User: The target is a DUF4065 domain-containing protein from Lactobacillaceae.

Target sequence: MDNRNYSWDPNAVANYIVDYANENGKTLTNLKLQKVLYFLQAAFLVEHDSTLMDIKFSRWQYGPVSRDVYYNFNDRGALPIKEKTSVLNMENFSFSVPTLEKVPNDVEGDLNRYIDSLLAFSASDLVKATHSQALWADYQDDIAKHMAPEYTDEEIRNYFNNHKEDRIWI

Starting minibinder sequence: MISPETKKKIKEIFKKLQEMSFEIDEYYFPDPPSPNDDDDDDDVEVLKILHSIVSFSKSLLKYVVKYLSQL

Model: Every structure and change in binding described here is a prediction, not a measurement.

User: Is the binder mutant with lysine 58 to glutamate and valine 65 to threonine an improvement or a regression over the starting baseline?

Model: A predicted regression. The substitutions reverse a charge and add a hydroxyl in the second helix. Neither design docks reliably in the model, so contacts cannot explain the difference.

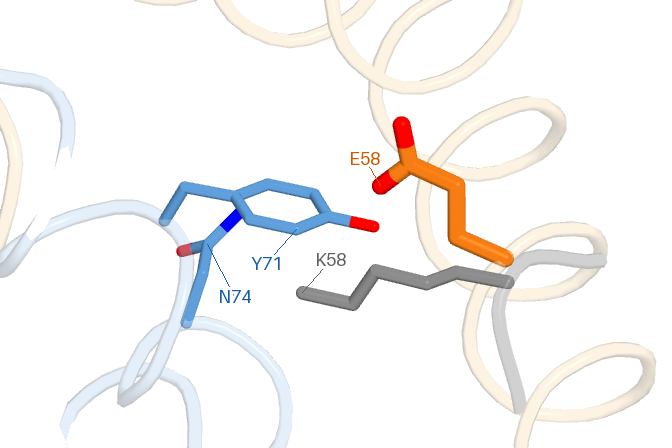
Lysine 58 to glutamate with target Tyr71 and Asn74, showing the old side chain in gray, the new in orange and target residues in blue. In every panel, a dashed line is a polar contact in that particular model; the description keeps to bonds found in a majority of the models.

User: What do lysine 11 to arginine, phenylalanine 14 to leucine, phenylalanine 22 to arginine and proline 33 to alanine do to binding?

Model: They are predicted to weaken it. The first helix loses two aromatic rings and the loop a rigid proline, but with the binding mode unresolved, none can be blamed.

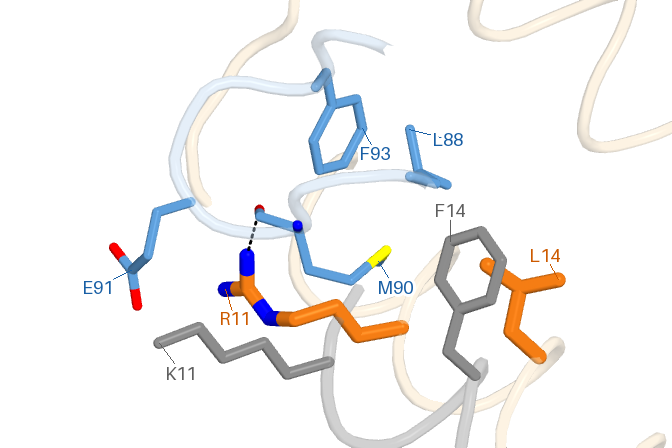
Lysine 11 to arginine and phenylalanine 14 to leucine, with target Leu88, Met90, Glu91 and Phe93.

User: State how aspartate 25 to isoleucine and valine 65 to isoleucine alter the interaction.

Model: The computed interaction is diminished. Each helix becomes more hydrophobic, yet the binder still finds no definite position on the target.

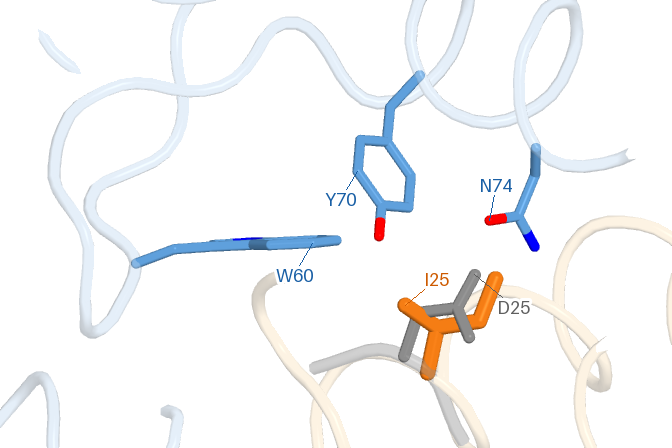
Aspartate 25 to isoleucine, with target Trp60, Tyr70 and Asn74.

User: Would aspartate 25 to valine and aspartate 31 to glutamate make it bind any differently from the baseline?

Model: Yes, more weakly, by prediction. The loop's acid grows longer and the first helix again loses Asp25. That acid may be useful, but neither mutant tests it alone or docks convincingly.

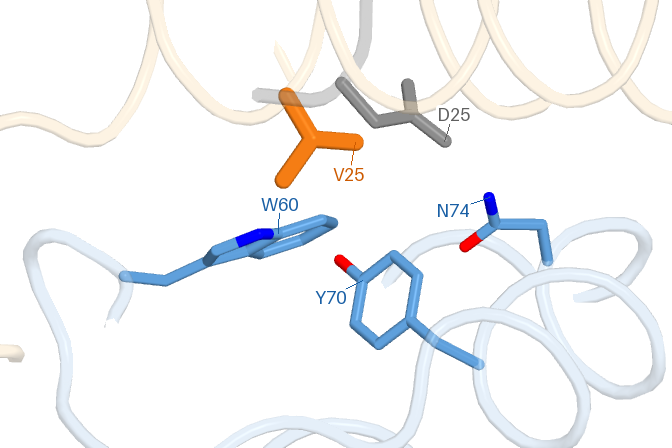
Aspartate 25 to valine, with target Trp60, Tyr70 and Asn74.

User: Are glutamine 18 to serine, phenylalanine 22 to valine and glutamate 26 to alanine an improvement or a regression?

Model: A regression in the model. All three shorten side chains along one face of the first helix, though no trustworthy complex shows why that matters.

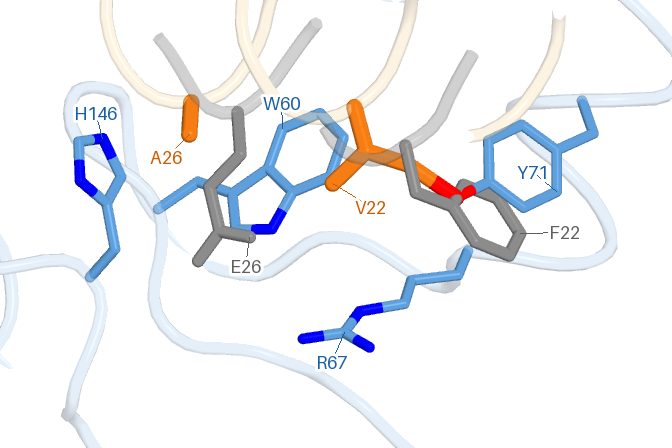
Glutamate 26 to alanine and phenylalanine 22 to valine, with target Trp60, Arg67, Tyr71 and His146.

User: What do proline 30 to threonine and valine 65 to tryptophan do to binding?

Model: They are expected to weaken it. The loop loses a backbone constraint and the second helix gains a bulky ring, with the docking still uncertain.

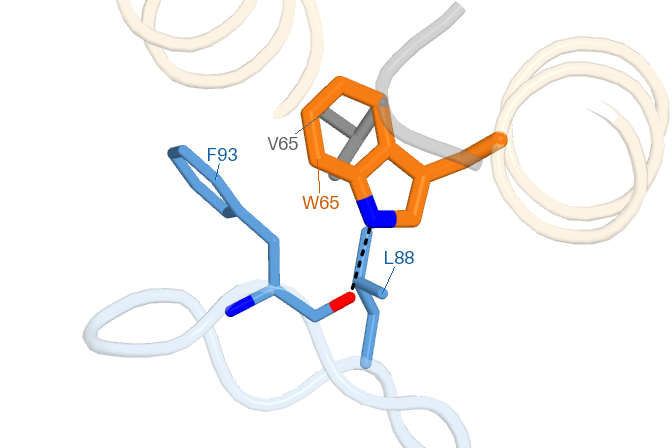
Valine 65 to tryptophan, with target Leu88 and Phe93.

User: How do phenylalanine 14 to tyrosine, phenylalanine 29 to methionine and serine 34 to aspartate alter the interaction?

Model: They leave the predicted interaction about the same. A hydroxyl on the first helix, with a flexible side chain and another acid in the loop, does not settle the binder into place. The starting design remains the baseline.

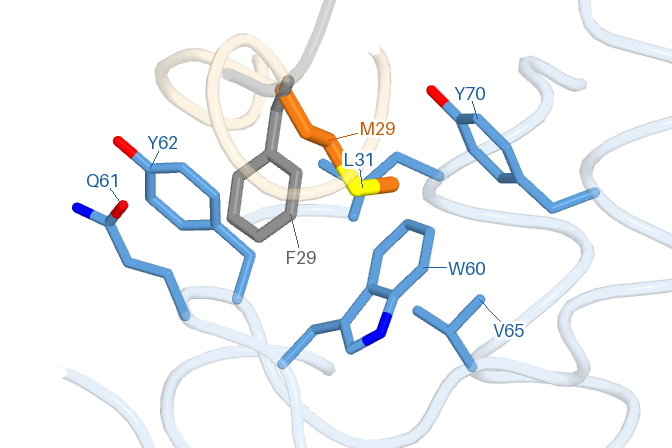
Phenylalanine 29 to methionine, with target residues including Trp60, Tyr62 and Tyr70.

User: Would lysine 11 to arginine, aspartate 31 to glutamate and lysine 62 to tyrosine change binding?

Model: Yes, binding is predicted to be stronger, and the complex now takes a definite shape. Binder Arg11 hydrogen-bonds to the backbone of target Met90 and Glu91 and lies against Met90 and Phe93. In the loop, binder Glu31 touches target Leu31. On the second helix, binder Tyr62 meets target Leu88 and Phe95, hydrophobic strand residues that plausibly suit a ring better than a lysine.

Only the tyrosine is new, as the other two appeared in unsuccessful mutants, but different companions there prevent assigning credit. All three enter the baseline.

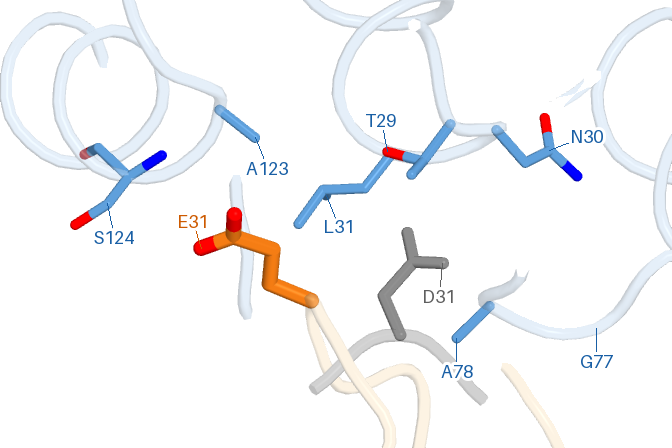
Aspartate 31 to glutamate, with target residues including Thr29, Leu31 and Ala78.

User: Are glutamine 18 to arginine and serine 59 to glutamine an improvement or a regression?

Model: A predicted improvement, and both are kept. Binder Gln18 rests on target Tyr71; arginine preserves that contact and adds a salt bridge to Asp68 on the same target helix. Binder Ser59 has no consistent partner, whereas the longer glutamine reaches target Asp75. Both seem to profit from extending toward an acid.

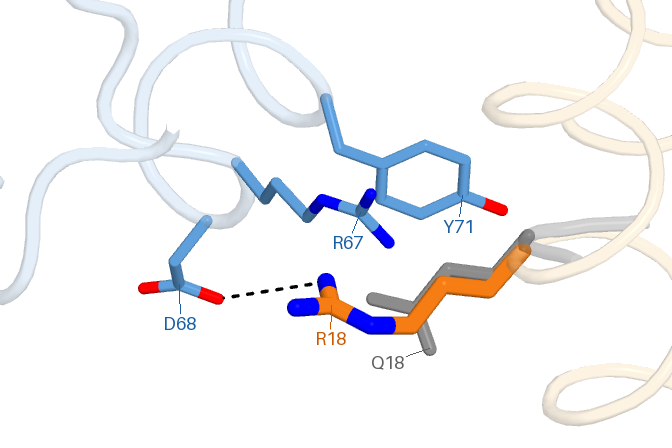
Glutamine 18 to arginine, with target Arg67, Asp68 and Tyr71.

User: What do isoleucine 10 to leucine, phenylalanine 14 to tyrosine, proline 32 to alanine and serine 55 to valine do to binding?

Model: They strengthen it in the model, and all four join the baseline. On the first helix, Leu10 retains the contact with target Phe93, and Tyr14 those with target Leu88 and Met90. Binder Ala32 touches target Tyr62, where proline had no lasting contact. On the second helix, Val55 sits against target Asn74 and Asp75, which serine only grazed.

Binder Glu31 also gains target Thr29 and Ala78, and binder Val65 gains target Leu88. A snugger overall fit may explain the result.

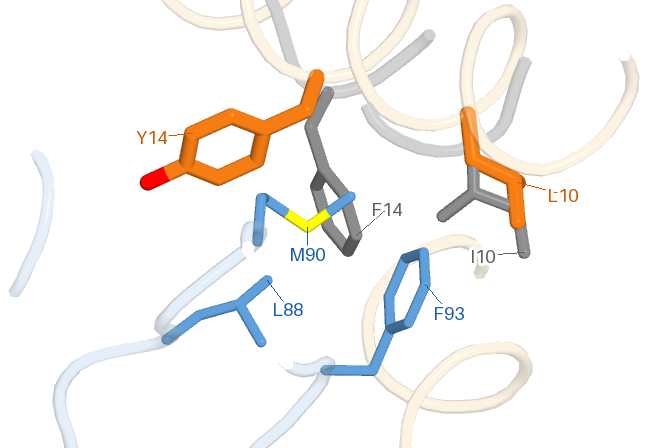
Phenylalanine 14 to tyrosine and isoleucine 10 to leucine, with target Leu88, Met90 and Phe93.

User: State how arginine 11 to methionine, glutamate 31 to tyrosine and valine 65 to isoleucine alter the interaction.

Model: The predicted interaction is greatly diminished. Binder Met11 still touches target Met90, but loses Phe93 and cannot make arginine's backbone hydrogen bonds. Binder Tyr31 lies on target Gly77 and Ala78, giving up the hydrogen bond to Thr29 and the contact with Leu31. Binder Ile65 keeps valine's partners, target Leu88, Phe93 and Phe95.

Binder Phe22, Glu26 and Phe29 also lose interactions, with target Trp60, His146 and Asn30 respectively. The missing polar anchors are a likely cause, and the baseline stays.

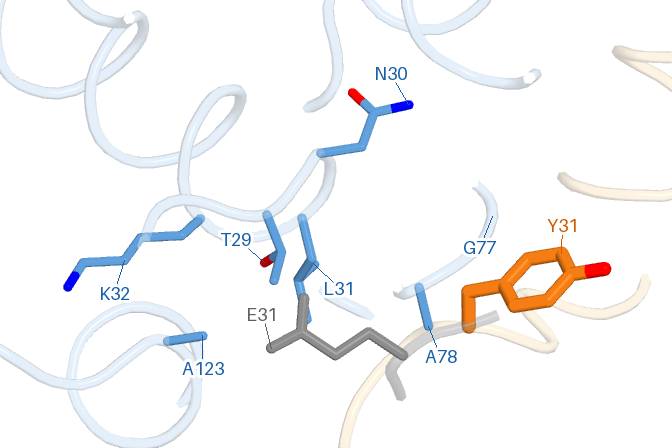
Glutamate 31 to tyrosine, with target residues including Thr29, Leu31, Gly77 and Ala78.

User: Would phenylalanine 29 to methionine and serine 69 to lysine make it bind differently?

Model: Yes, more strongly according to the prediction, so both carry forward. Binder Met29 keeps phenylalanine's contacts with target Trp60, Tyr62 and Tyr70 while releasing Asn30 and Leu31. Binder Lys69, like serine, only brushes target Phe93. Meanwhile, binder Phe22 trades target Trp60 for Asp68, and binder Asp25 moves its hydrogen bond from target Tyr70 to Asn74.

Flexible methionine may fit better among the rings, though the contacts do not clearly explain the gain. It also featured in the neutral mutant, when the binder had no settled position.

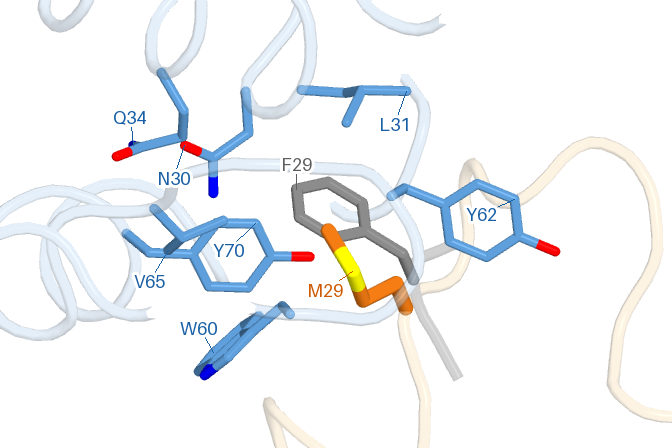
Phenylalanine 29 to methionine, with target residues including Asn30, Leu31, Trp60, Tyr62 and Tyr70.

User: Are lysine 58 to leucine and tyrosine 62 to tryptophan an improvement or a regression?

Model: A large predicted regression. Binder Lys58 lies along target Tyr71 and hydrogen-bonds to its backbone and to Asn74; leucine keeps only the packing. Binder Trp62 adds target Ser86 and Val87 to tyrosine's partners, Leu88 and Phe95, while binder Arg11 and Leu61 gain contacts with target Glu91 and Met90 respectively. The extra packing may not repay the lost hydrogen bonds, or the larger ring may fit poorly. Neither is kept.

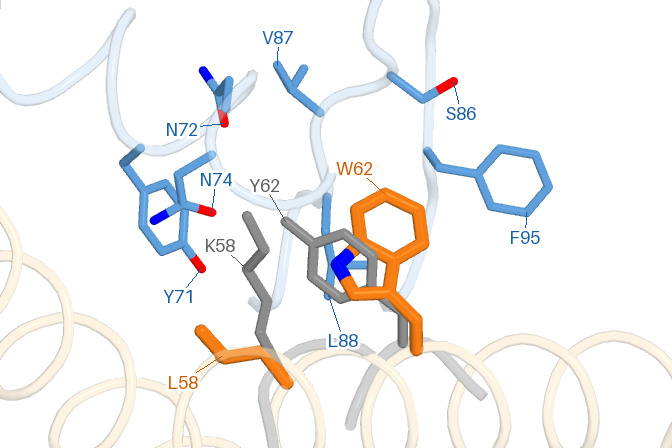
Tyrosine 62 to tryptophan and lysine 58 to leucine, with target residues including Tyr71, Asn74, Leu88 and Phe95.

User: What do arginine 18 to histidine and proline 30 to phenylalanine do to binding?

Model: They weaken predicted binding sharply, and both are dropped. Binder His18 stays on target Tyr71 but loses the salt bridge to Asp68. Binder Pro30 nestles against target Gly77 and Ala78, whereas phenylalanine finds no stable partner. Neighboring Glu31 lets go of target Thr29, suggesting a disturbed loop, and binder Phe22 leaves target Asp68. New contacts from binder Arg11 to target Glu91 and binder His51 to target Asn74 apparently cannot compensate.

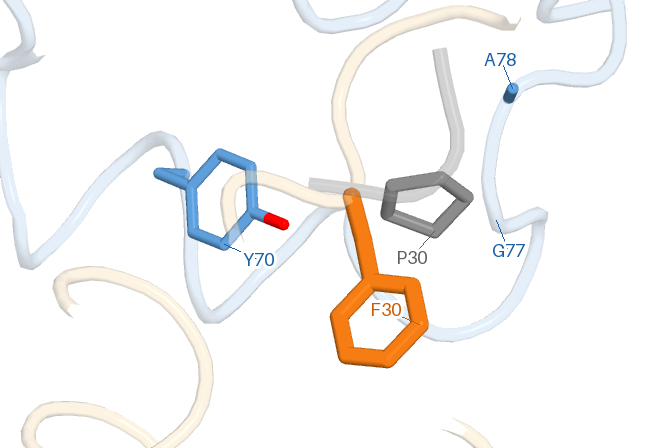
Proline 30 to phenylalanine, with target Tyr70, Gly77 and Ala78.

User: How do arginine 18 to glutamate and glutamate 26 to aspartate alter the interaction?

Model: It is diminished in the model, so the baseline stands. Binder Glu18 still touches target Tyr71, but puts a negative charge beside Asp68 in place of the salt bridge. Binder Asp26 preserves the packing with target Trp60 and His146 and the hydrogen bond to His146, although binder Asp25 loses its bond to target Asn74. The charge reversal is the likelier cause.

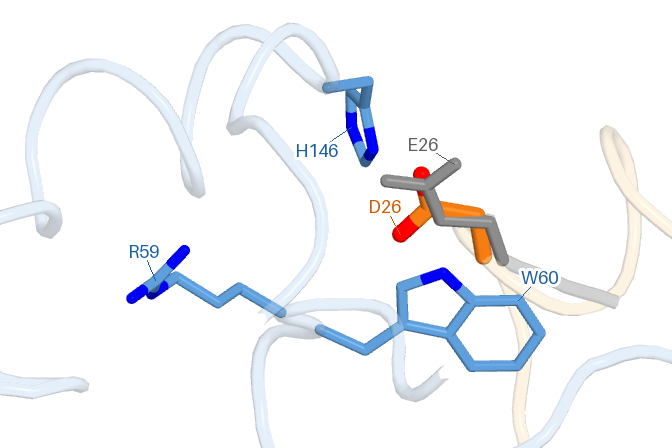
Glutamate 26 to aspartate, with target Arg59, Trp60 and His146.

User: Would leucine 10 to arginine and proline 30 to glutamate change binding?

Model: Yes, it is predicted to be much weaker, and the binder no longer docks reliably. In the baseline, Leu10 contacts target Phe93, and Pro30 contacts target Gly77 and Ala78. Both substitutions put charge where nonpolar side chains packed, which could account for the loss. Neither is kept.

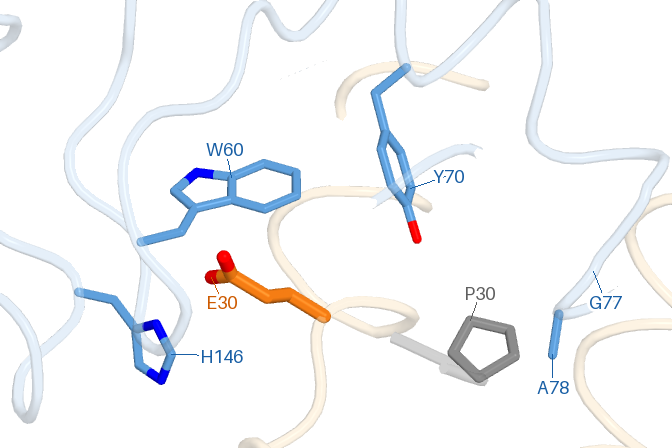
Proline 30 to glutamate laid onto the earlier design's pose, with target Trp60, Tyr70, Gly77, Ala78 and His146.

User: Which design is best overall?

Model: The baseline that gained Met29 and Lys69. Its predicted binding is far better than the start's, with a confidently modelled interface.

Its sequence: MISPETKKKLREIYKKLREMSFEIDEYYMPEAPSPNDDDDDDDVEVLKILHSIVVFSKQLLYYVVKYLKQL

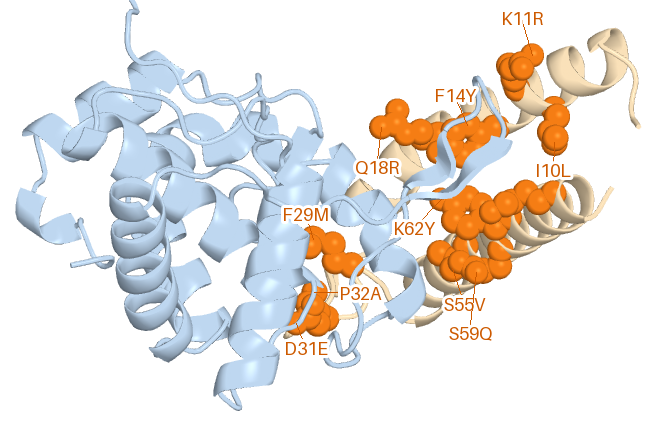
The whole final complex, with the target pale blue, the binder pale orange and side chains that differ from the start as orange spheres.

User: What does this target want from a binder?

Model: The predictions favor hydrophobic cover held by polar anchors, though no substitution is tested alone. Target Leu88, Met90, Phe93 and Phe95 take aliphatic and aromatic side chains: binder Leu10, Tyr14, Tyr62 and Val65. Beside them, binder Arg11 bonds to the target backbone.

Along the target helix, the favored side chains both pack and make polar contacts: binder Arg18 for Asp68 and Tyr71, Lys58 for Tyr71 and Asn74, and Asp25 for Tyr70 and Asn74. Binder Phe22 and Val55 add packing, and Gln59 hydrogen-bonds to target Asp75.

Among the target's loops, the models favor an acid at binder position 26 for His146, flexible Met29 for Trp60 and Tyr62, compact Pro30 for Gly77 and Ala78, and Glu31 for Thr29.

They argue against an acid facing target Asp68, charge at binder position 10, replacing Pro30, and trading the hydrogen bonds of Arg11, Glu31 or Lys58 for hydrophobic contact.